# Reading a nanobody interface on a phage family protein

The surface covered by this nanobody is a patchwork of helices, a short strand and neighbouring loops, with both hydrophobic and charged side chains. It belongs to a phage family protein, and the sequence shown may be a single domain of it.

Target: MSNEKQIEQEIQDKGLNAPRLTPDHIDSKIKAIRYLTGDVAPAFAHEDYFAKEDKGTPCLTICILTLENGFTVTGESACASPENFDKLIGQKIAYENARNKIWQLEGYLLKEKLHQAELDKQF

Starting nanobody: QVQLVESGGGMVQPGGSLRLSCAASGFTISDEWMSWVRRAPGKGPEWVSTIIGFSGLTNYADSVKGRFTISRDNAKNTLYLQMNSLKPEDTALYYCAAVNMETNQEHWGQGTQVTVSS

Folding the sequences together gives this model.
């Protein structure tokens, strides 16, 4: 029994809250969300520079996630038609694409932490 | 069976407040992408606000930011929209919508009418 407690403590010391990624961990990193849709693209254009025709931009949704540390990630979605009923789906897809980048960033950080911990054992 | 039922609409003077409710059954609202969408007379649907699944992160259309608040009561499985400082341009049929996080299937309520006039 005391041996089991020592093993559990060592596991906690070596495998702290970072050894695996969870959806709750990923979501905890998100501070803010903002959307840009294709219907705002003309507002970005300088008056001397206009796209003559842009039938693709009205179907575009861009999600911008600001993380707790100030880093930003983006995700996008495009619909097959400019129908308004797709706005909810477009926002969700763009969100998921941006959120998937957080998984990649956190995965790299976890691997780096484990690597540093292994190096520390060697000395 | 998935069902969404809105309530709480009515007539109110400019500057007034209303609180909309959306009672959900057949699914757990904290697992879904929950939104309010409105349709003014003669216009297409306009997205108003979203509260996202487990995180509870909220987002608002610029036209309502600072005046409207989306919230939920997970124990009652109910979504809310608190609408303050109402304007005539907020007059619309307000819908509750859910997007299933795994299947992308959408579910919509019947809508509740909000009318802002002097």
């Amino acid at each position: 029994m005391s041996n089991e407690k020592q093993i559990e403590q060592e596991i906690q010391d070596k495998g702290l809250n970072a050894p695996r990624l969870t959806p709750d961990h990923i979501d905890s990193k998100i501070k803010a969300i903002r959307y840009l849709t294709g219907d705002v693209a003309p507002a970005f254009a300088h008056e001397d520079y206009f796209a003559k025709e842009d039938k693709g931009t009205p179907c575009l949704t861009i999600c911008i996630l600001t993380l707790e540390n100030g880093f930003t990630v983006t995700g996008e979605s495009a619909c097959a038609s400019p129908e308004n009923f797709d706005k909810l789906i477009g926002q969700k897809i763009a969100y998921e694409n941006a959120r998937n980048k957080i998984w990649q960033l956190e995965g790299y950080l976890l691997k780096e932490k484990l690597h540093q911990a292994e190096l520390d054992k060697q000395f | 069976q998935v069902q969404l039922v809105e309530s709480g609409g009515g007539m109110v003077q400019p500057g007034g407040s209303l609180r909309l409710s959306c009672a959900a059954s057949g699914f757990t609202i904290s697992d879904e992408w929950m939104s309010w969408v409105r349709r003014a007379p003669g216009k297409g649907p306009e997205w108003v606000s979203t509260i996202i699944g487990f995180s509870g992160l909220t987002n608002y259309a610029d036209s309502v930011k600072g005046r409207f608040t989306i919230s939920r009561d997970n124990a009652k499985n109910t979504l809310y929209l608190q609408m303050n400082s109402l304007k005539p341009e907020d007059t619309a049929l307000y819908y509750c919508a859910a997007v299933n996080m795994e299947t992308n299937q959408e579910h919509w309520g019947q809508g509740t009418q909000v009318t802002v006039s002097s």

Every structure and outcome here is computed, and none comes from a binding measurement. Each variant is built on and compared with the baseline, the best design so far. Residues are numbered sequentially along each chain, without an antibody numbering scheme, and mutations always belong to the binder.

## The binding loops

The first variant combines S55Y and L57W, placing two large aromatic side chains in CDR2, the second of the nanobody's three binding loops. The starting design has no reliable modelled position on the target, so none of its residues can be assigned partners. In this variant, predicted recognition of the target is poorer. Its placement is also uncertain, leaving no contacts to explain the result, and both mutations are dropped.

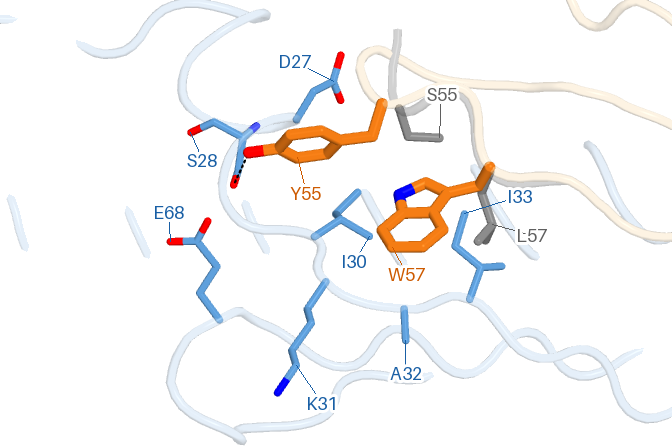
S55Y and L57W near target D27, I30 and I33, with the old binder laid onto the new pose, old side chains in gray, new ones in orange and target residues in blue. Throughout, dashed lines are the polar contacts of just the one model drawn; the description keeps to bonds found in a majority of the models.

S55H changes the same serine alone, replacing its small hydroxyl group with an imidazole ring. The computed verdict is that this destabilizes binding. Histidine has no dependable contacts either. A ring may be too bulky here, but that is a guess, and S55 stays.

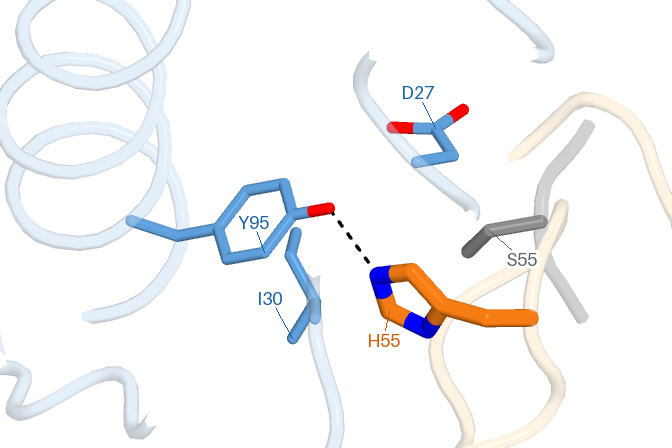
S55H with target D27, I30 and Y95.

E102R turns a negative charge in CDR3 into a positive one. When it is introduced into the baseline, predicted binding is weakened. The complex remains too uncertain to blame any particular charge on the target, and E102 is kept.

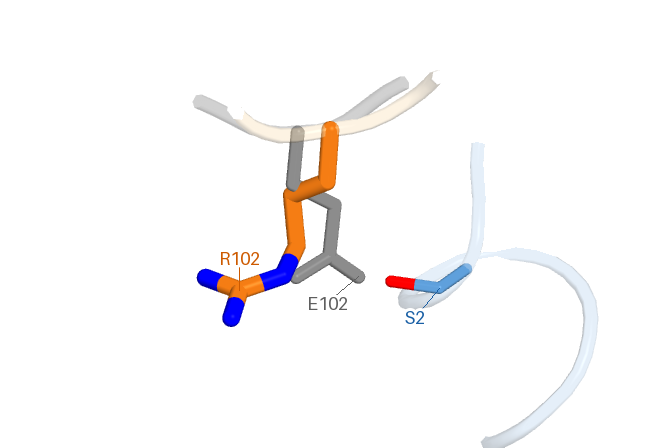
E102R with target S2.

W33S replaces a broad indole ring in CDR1 with a small polar group. For this mutation, the predicted binding verdict is unfavorable. No trustworthy arrangement emerges, though the loss of a large packing surface is a plausible cost. W33 remains.

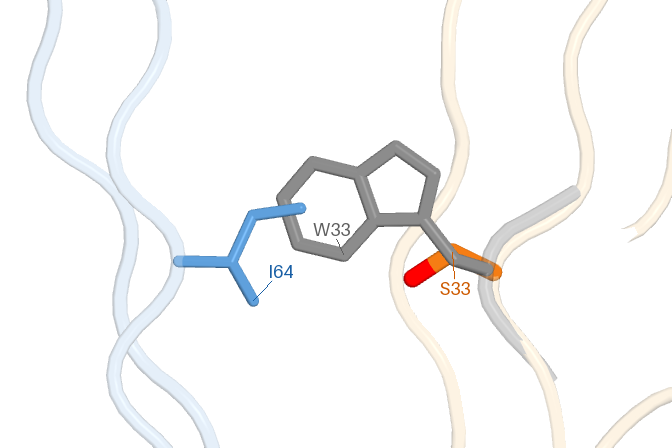
W33S with target I64, the old binder laid onto the new pose.

The next variant adds a charge to CDR2 with L57D and removes two polar side chains from CDR3 with N104A and E106I. Relative to the baseline, modelled binding deteriorates. The binder still has no settled position, and the three effects cannot be separated. None of the mutations is retained.

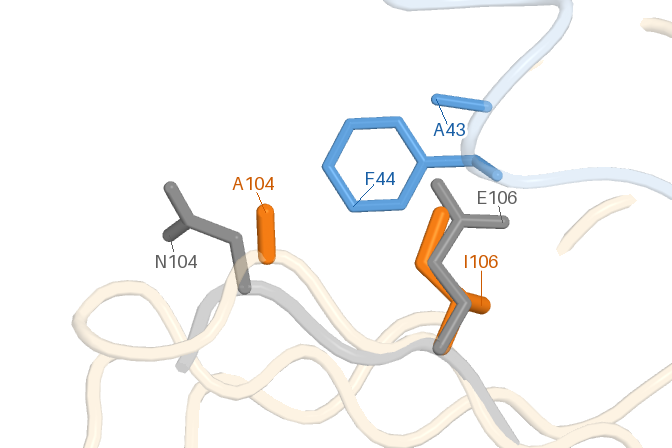
E106I and N104A with target A43 and F44, the old binder laid onto the new pose.

N104W and E106W put tryptophan at those same two CDR3 positions. With both in place, the prediction is that the nanobody plausibly binds worse. Extra aromatic surface brings no well-defined interface, so the cause stays open and the starting design remains the baseline.

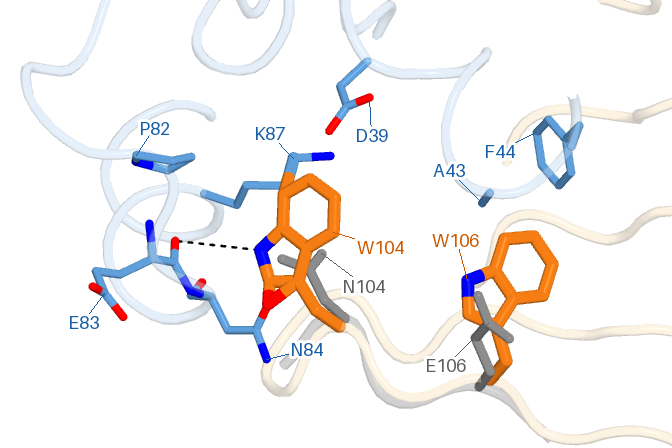
N104W and E106W near target A43, F44, N84 and K87, the old binder laid onto the new pose.

## CDR2 and the surface facing it

F54G removes an aromatic side chain from CDR2, again one whose partners are unknown. In the F54G variant, predicted recognition of the target is better, and the nanobody now takes up a credible position. G54 itself makes no lasting contact with the target, which suggests an indirect benefit. Phenylalanine may obstruct the approach, or glycine may permit a backbone turn that lets its neighbours fit. F54G enters the baseline.

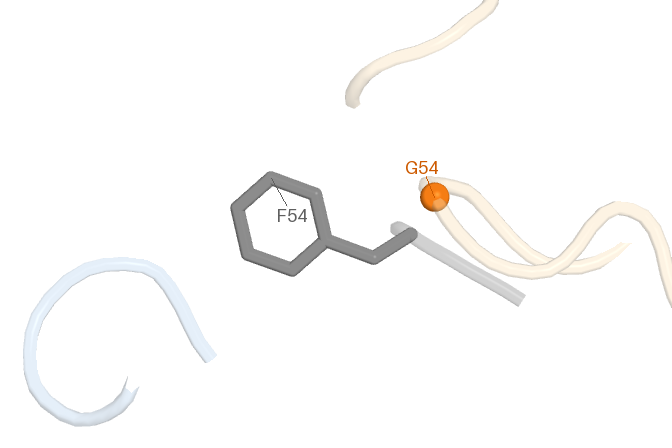
F54G, with no target residue close enough to be drawn.

I52L and L57I exchange two CDR2 side chains for their isomers. In the baseline, binder I52 rests against target Y95, and binder L57 lies on target I30 and I33. The pair is computed to be destabilizing for binding. Both positions keep their partners, and L52 also reaches target I33, so the contacts do not account for the decline. Moving a branch point may spoil the fit at either site. Both mutations are discarded.

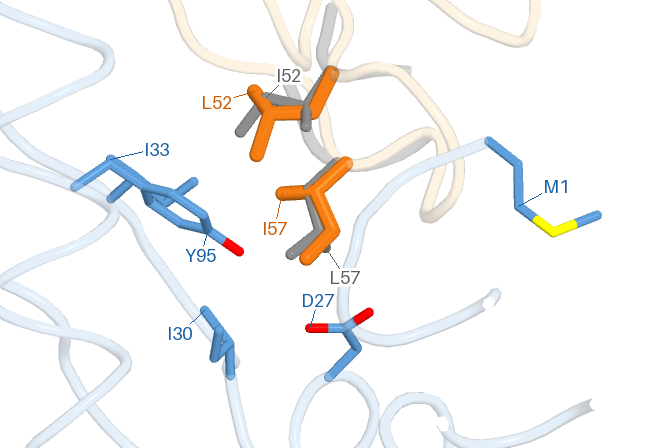
L57I and I52L with target D27, I30, I33 and Y95.

L57D now appears alone, replacing the leucine that covers target I30 and I33. When it is introduced into the baseline, predicted binding is greatly weakened. The nanobody can no longer be placed reliably. A likely reason is that aspartate must give up water to sit beside two isoleucines, whose side chains offer no hydrogen bonds in return. L57 stays.

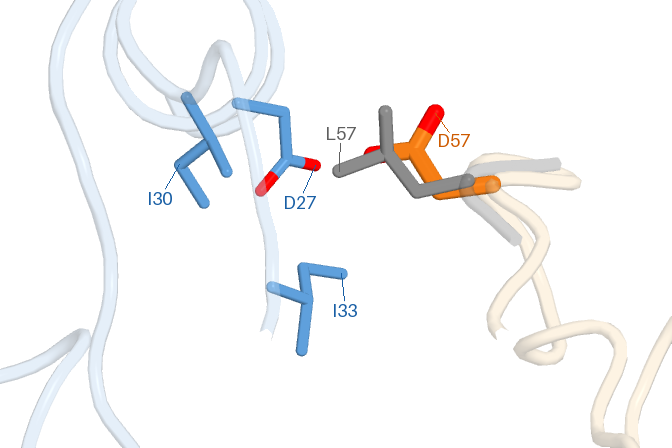
L57D with target D27, I30 and I33.

## CDR3 and the target helix

E106M changes a glutamate that touches target I89 and sits close to another negative charge, target D86. Here the predicted binding verdict is strongly unfavorable. The variant loses its defined position on the target. Removing a repulsion would ordinarily be expected to help, so the baseline contacts do not explain this result. E106 is retained.

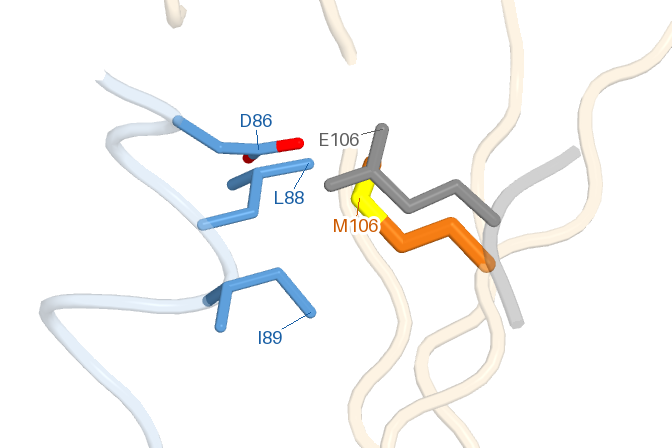
E106M with target D86, L88 and I89.

A97V and M101G enlarge one CDR3 residue and shrink another. Binder A97 only grazes target L88, while binder M101 forms a backbone hydrogen bond with target K92. Relative to the baseline, modelled binding improves. V97 now presses against target L88, and G101 preserves the hydrogen bond.

The framework contacts shift too. Binder W47 gains packing with target K87 but loses a hydrogen bond to target Q91, and binder W108 loses its contact with target L88. Fuller packing at position 97 or a freer loop at position 101 could explain the gain, and this variant cannot distinguish them. Both mutations are carried forward.

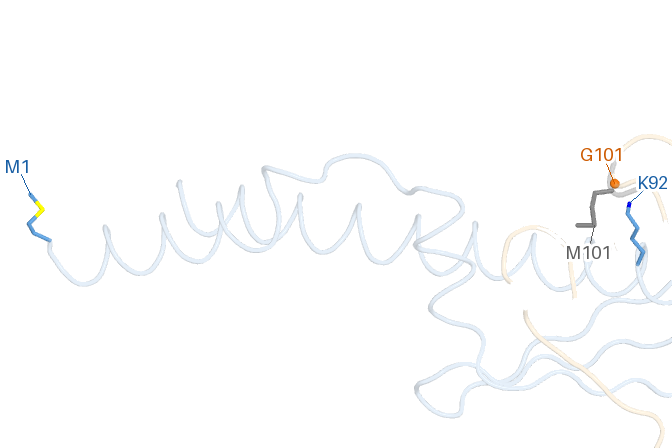
M101G with target M1 and K92.

G101M restores methionine while leaving V97 in place. The glycine it replaces meets the target only through the backbone hydrogen bond to K92. With methionine back, the nanobody is expected to bind worse. M101 keeps that bond and even adds packing against target K92, which shows that an extra contact need not be a benefit. This comparison isolates a preference for glycine, perhaps because the loop can make the bond with less strain. G101 stays.

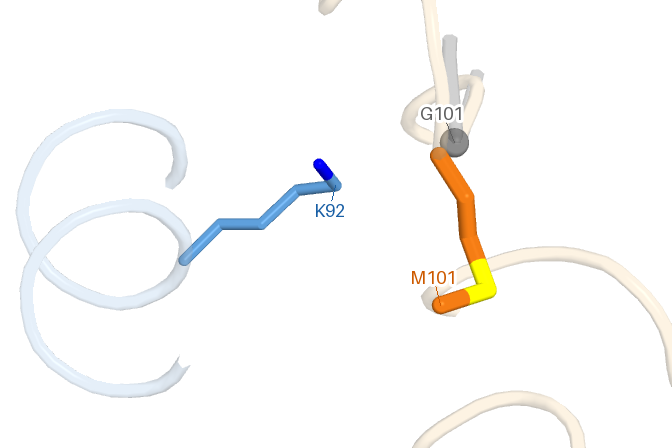
G101M with target K92.

## CDR1 and CDR3 side by side

W33Q, S35I and N104E alter three residues facing the same target helix. Binder W33 spreads across target Q91, K92 and Y95, and binder S35 touches target L88. Binder N104 leans on target I89 and hydrogen-bonds to target K92. In this variant, predicted recognition is far poorer, and no dependable complex remains. Glutamine may cover too little of the helix, isoleucine may crowd the serine's site, or glutamate may fit badly despite the nearby lysine. The blame cannot be divided, and all three are dropped.

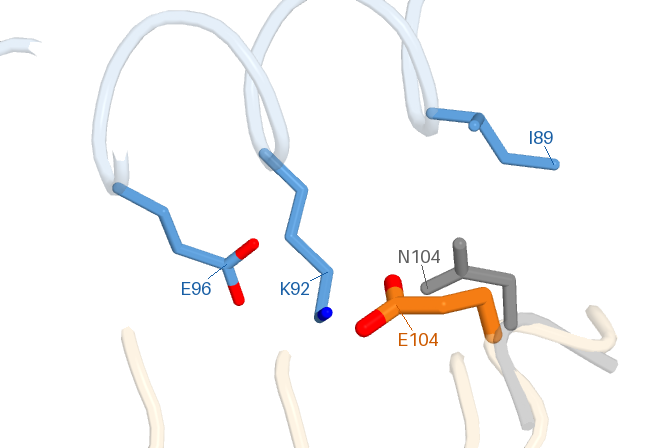
N104E with target I89, K92 and E96, the variant laid onto the earlier design's pose.

V97A, N100M and E106L all fall in CDR3. Beforehand, binder V97 contacts target L88, binder N100 just brushes target K92, and binder E106 lies near the like charge of target D86. The computed verdict on the combination is that it stabilizes binding. L106 now sits against target F85, while A97 and M100 make only glancing contact with target L88 and K92, respectively. Binder V99 gains a backbone hydrogen bond to target K92. Packing is lost between binder W47 and target K87, and between binder N59 and target Y35.

Trading repulsion for hydrophobic contact may contribute, as may the new hydrogen bond. Charge removal is unlikely to be the whole story, since E106M fares so badly on an earlier baseline. Leucine's shape or the accompanying mutations may make the difference. All three enter the baseline and share the credit.

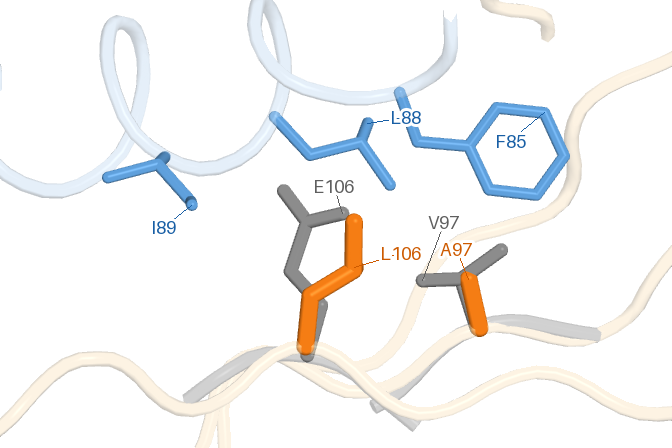
E106L and V97A with target F85, L88 and I89, the old binder laid onto the new pose.

W33S and V99I shrink a CDR1 side chain and enlarge one in CDR3. Binder W33 covers target Q91, K92 and Y95, while binder V99 nestles among target L88, I89 and K92 and makes its backbone hydrogen bond. When the pair is introduced into the baseline, predicted binding is greatly weakened, and the nanobody's position becomes uncertain. Loss of the indole is a reasonable suspect, because W33S alone also sets back the starting design, but crowding by I99 may contribute. Neither mutation is kept.

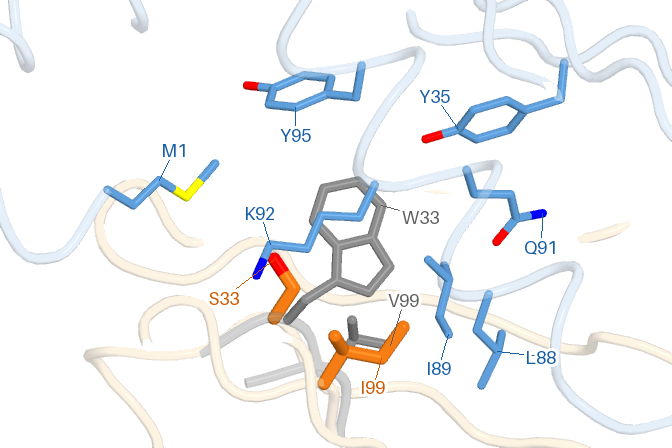
W33S and V99I with target L88, I89, Q91, K92 and Y95, the variant laid onto the earlier design's pose.

## The whole interface

The best design of the series carries F54G, N100M, M101G and E106L, with position 97 back at its starting alanine. It ranks far above the start in predicted binding, although confidence in its modelled interface is only moderate.

Final nanobody: QVQLVESGGGMVQPGGSLRLSCAASGFTISDEWMSWVRRAPGKGPEWVSTIIGGSGLTNYADSVKGRFTISRDNAKNTLYLQMNSLKPEDTALYYCAAVMGETNQLHWGQGTQVTVSS

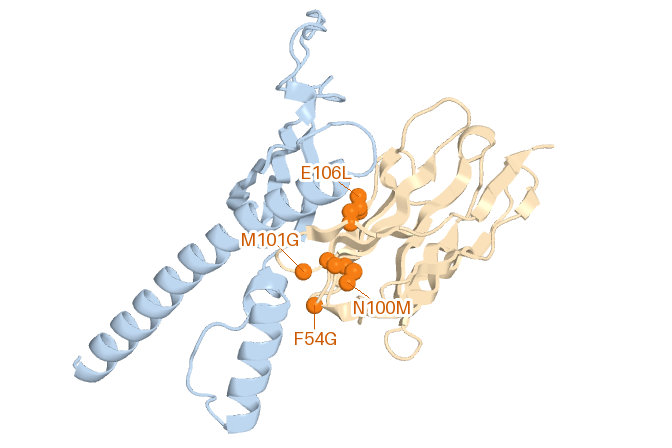
The whole final complex, with the target in pale blue, the binder in pale orange and side chains that differ from the start as orange spheres.

The predictions favor a binder that covers target F85 and the helical face from L88 to Y95 with mostly hydrophobic side chains. On the binder, that means a broad aromatic ring at 33, a compact valine at 99 and, alongside A97 and M100, a leucine at 106. The framework takes part as well: binder V37, Y95 and W108 gather around target F85, and binder W47 meets target L88 and Q91.

Polar contacts centre on target K92, which hydrogen-bonds with binder N104 and makes backbone bonds with binder V99 and G101. Binder D31 and D62 add salt bridges to target K5 and R34, respectively, though no variant tests them. In CDR2, the favored arrangement sets binder I52 against target Y95 and binder L57 against target I30, with a small serine at 55.

The predictions prefer glycine to the larger residues tried at binder positions 54 and 101. They argue against aspartate at 57, a ring at 55, arginine at 102, methionine at 106 and the loss of tryptophan at 33.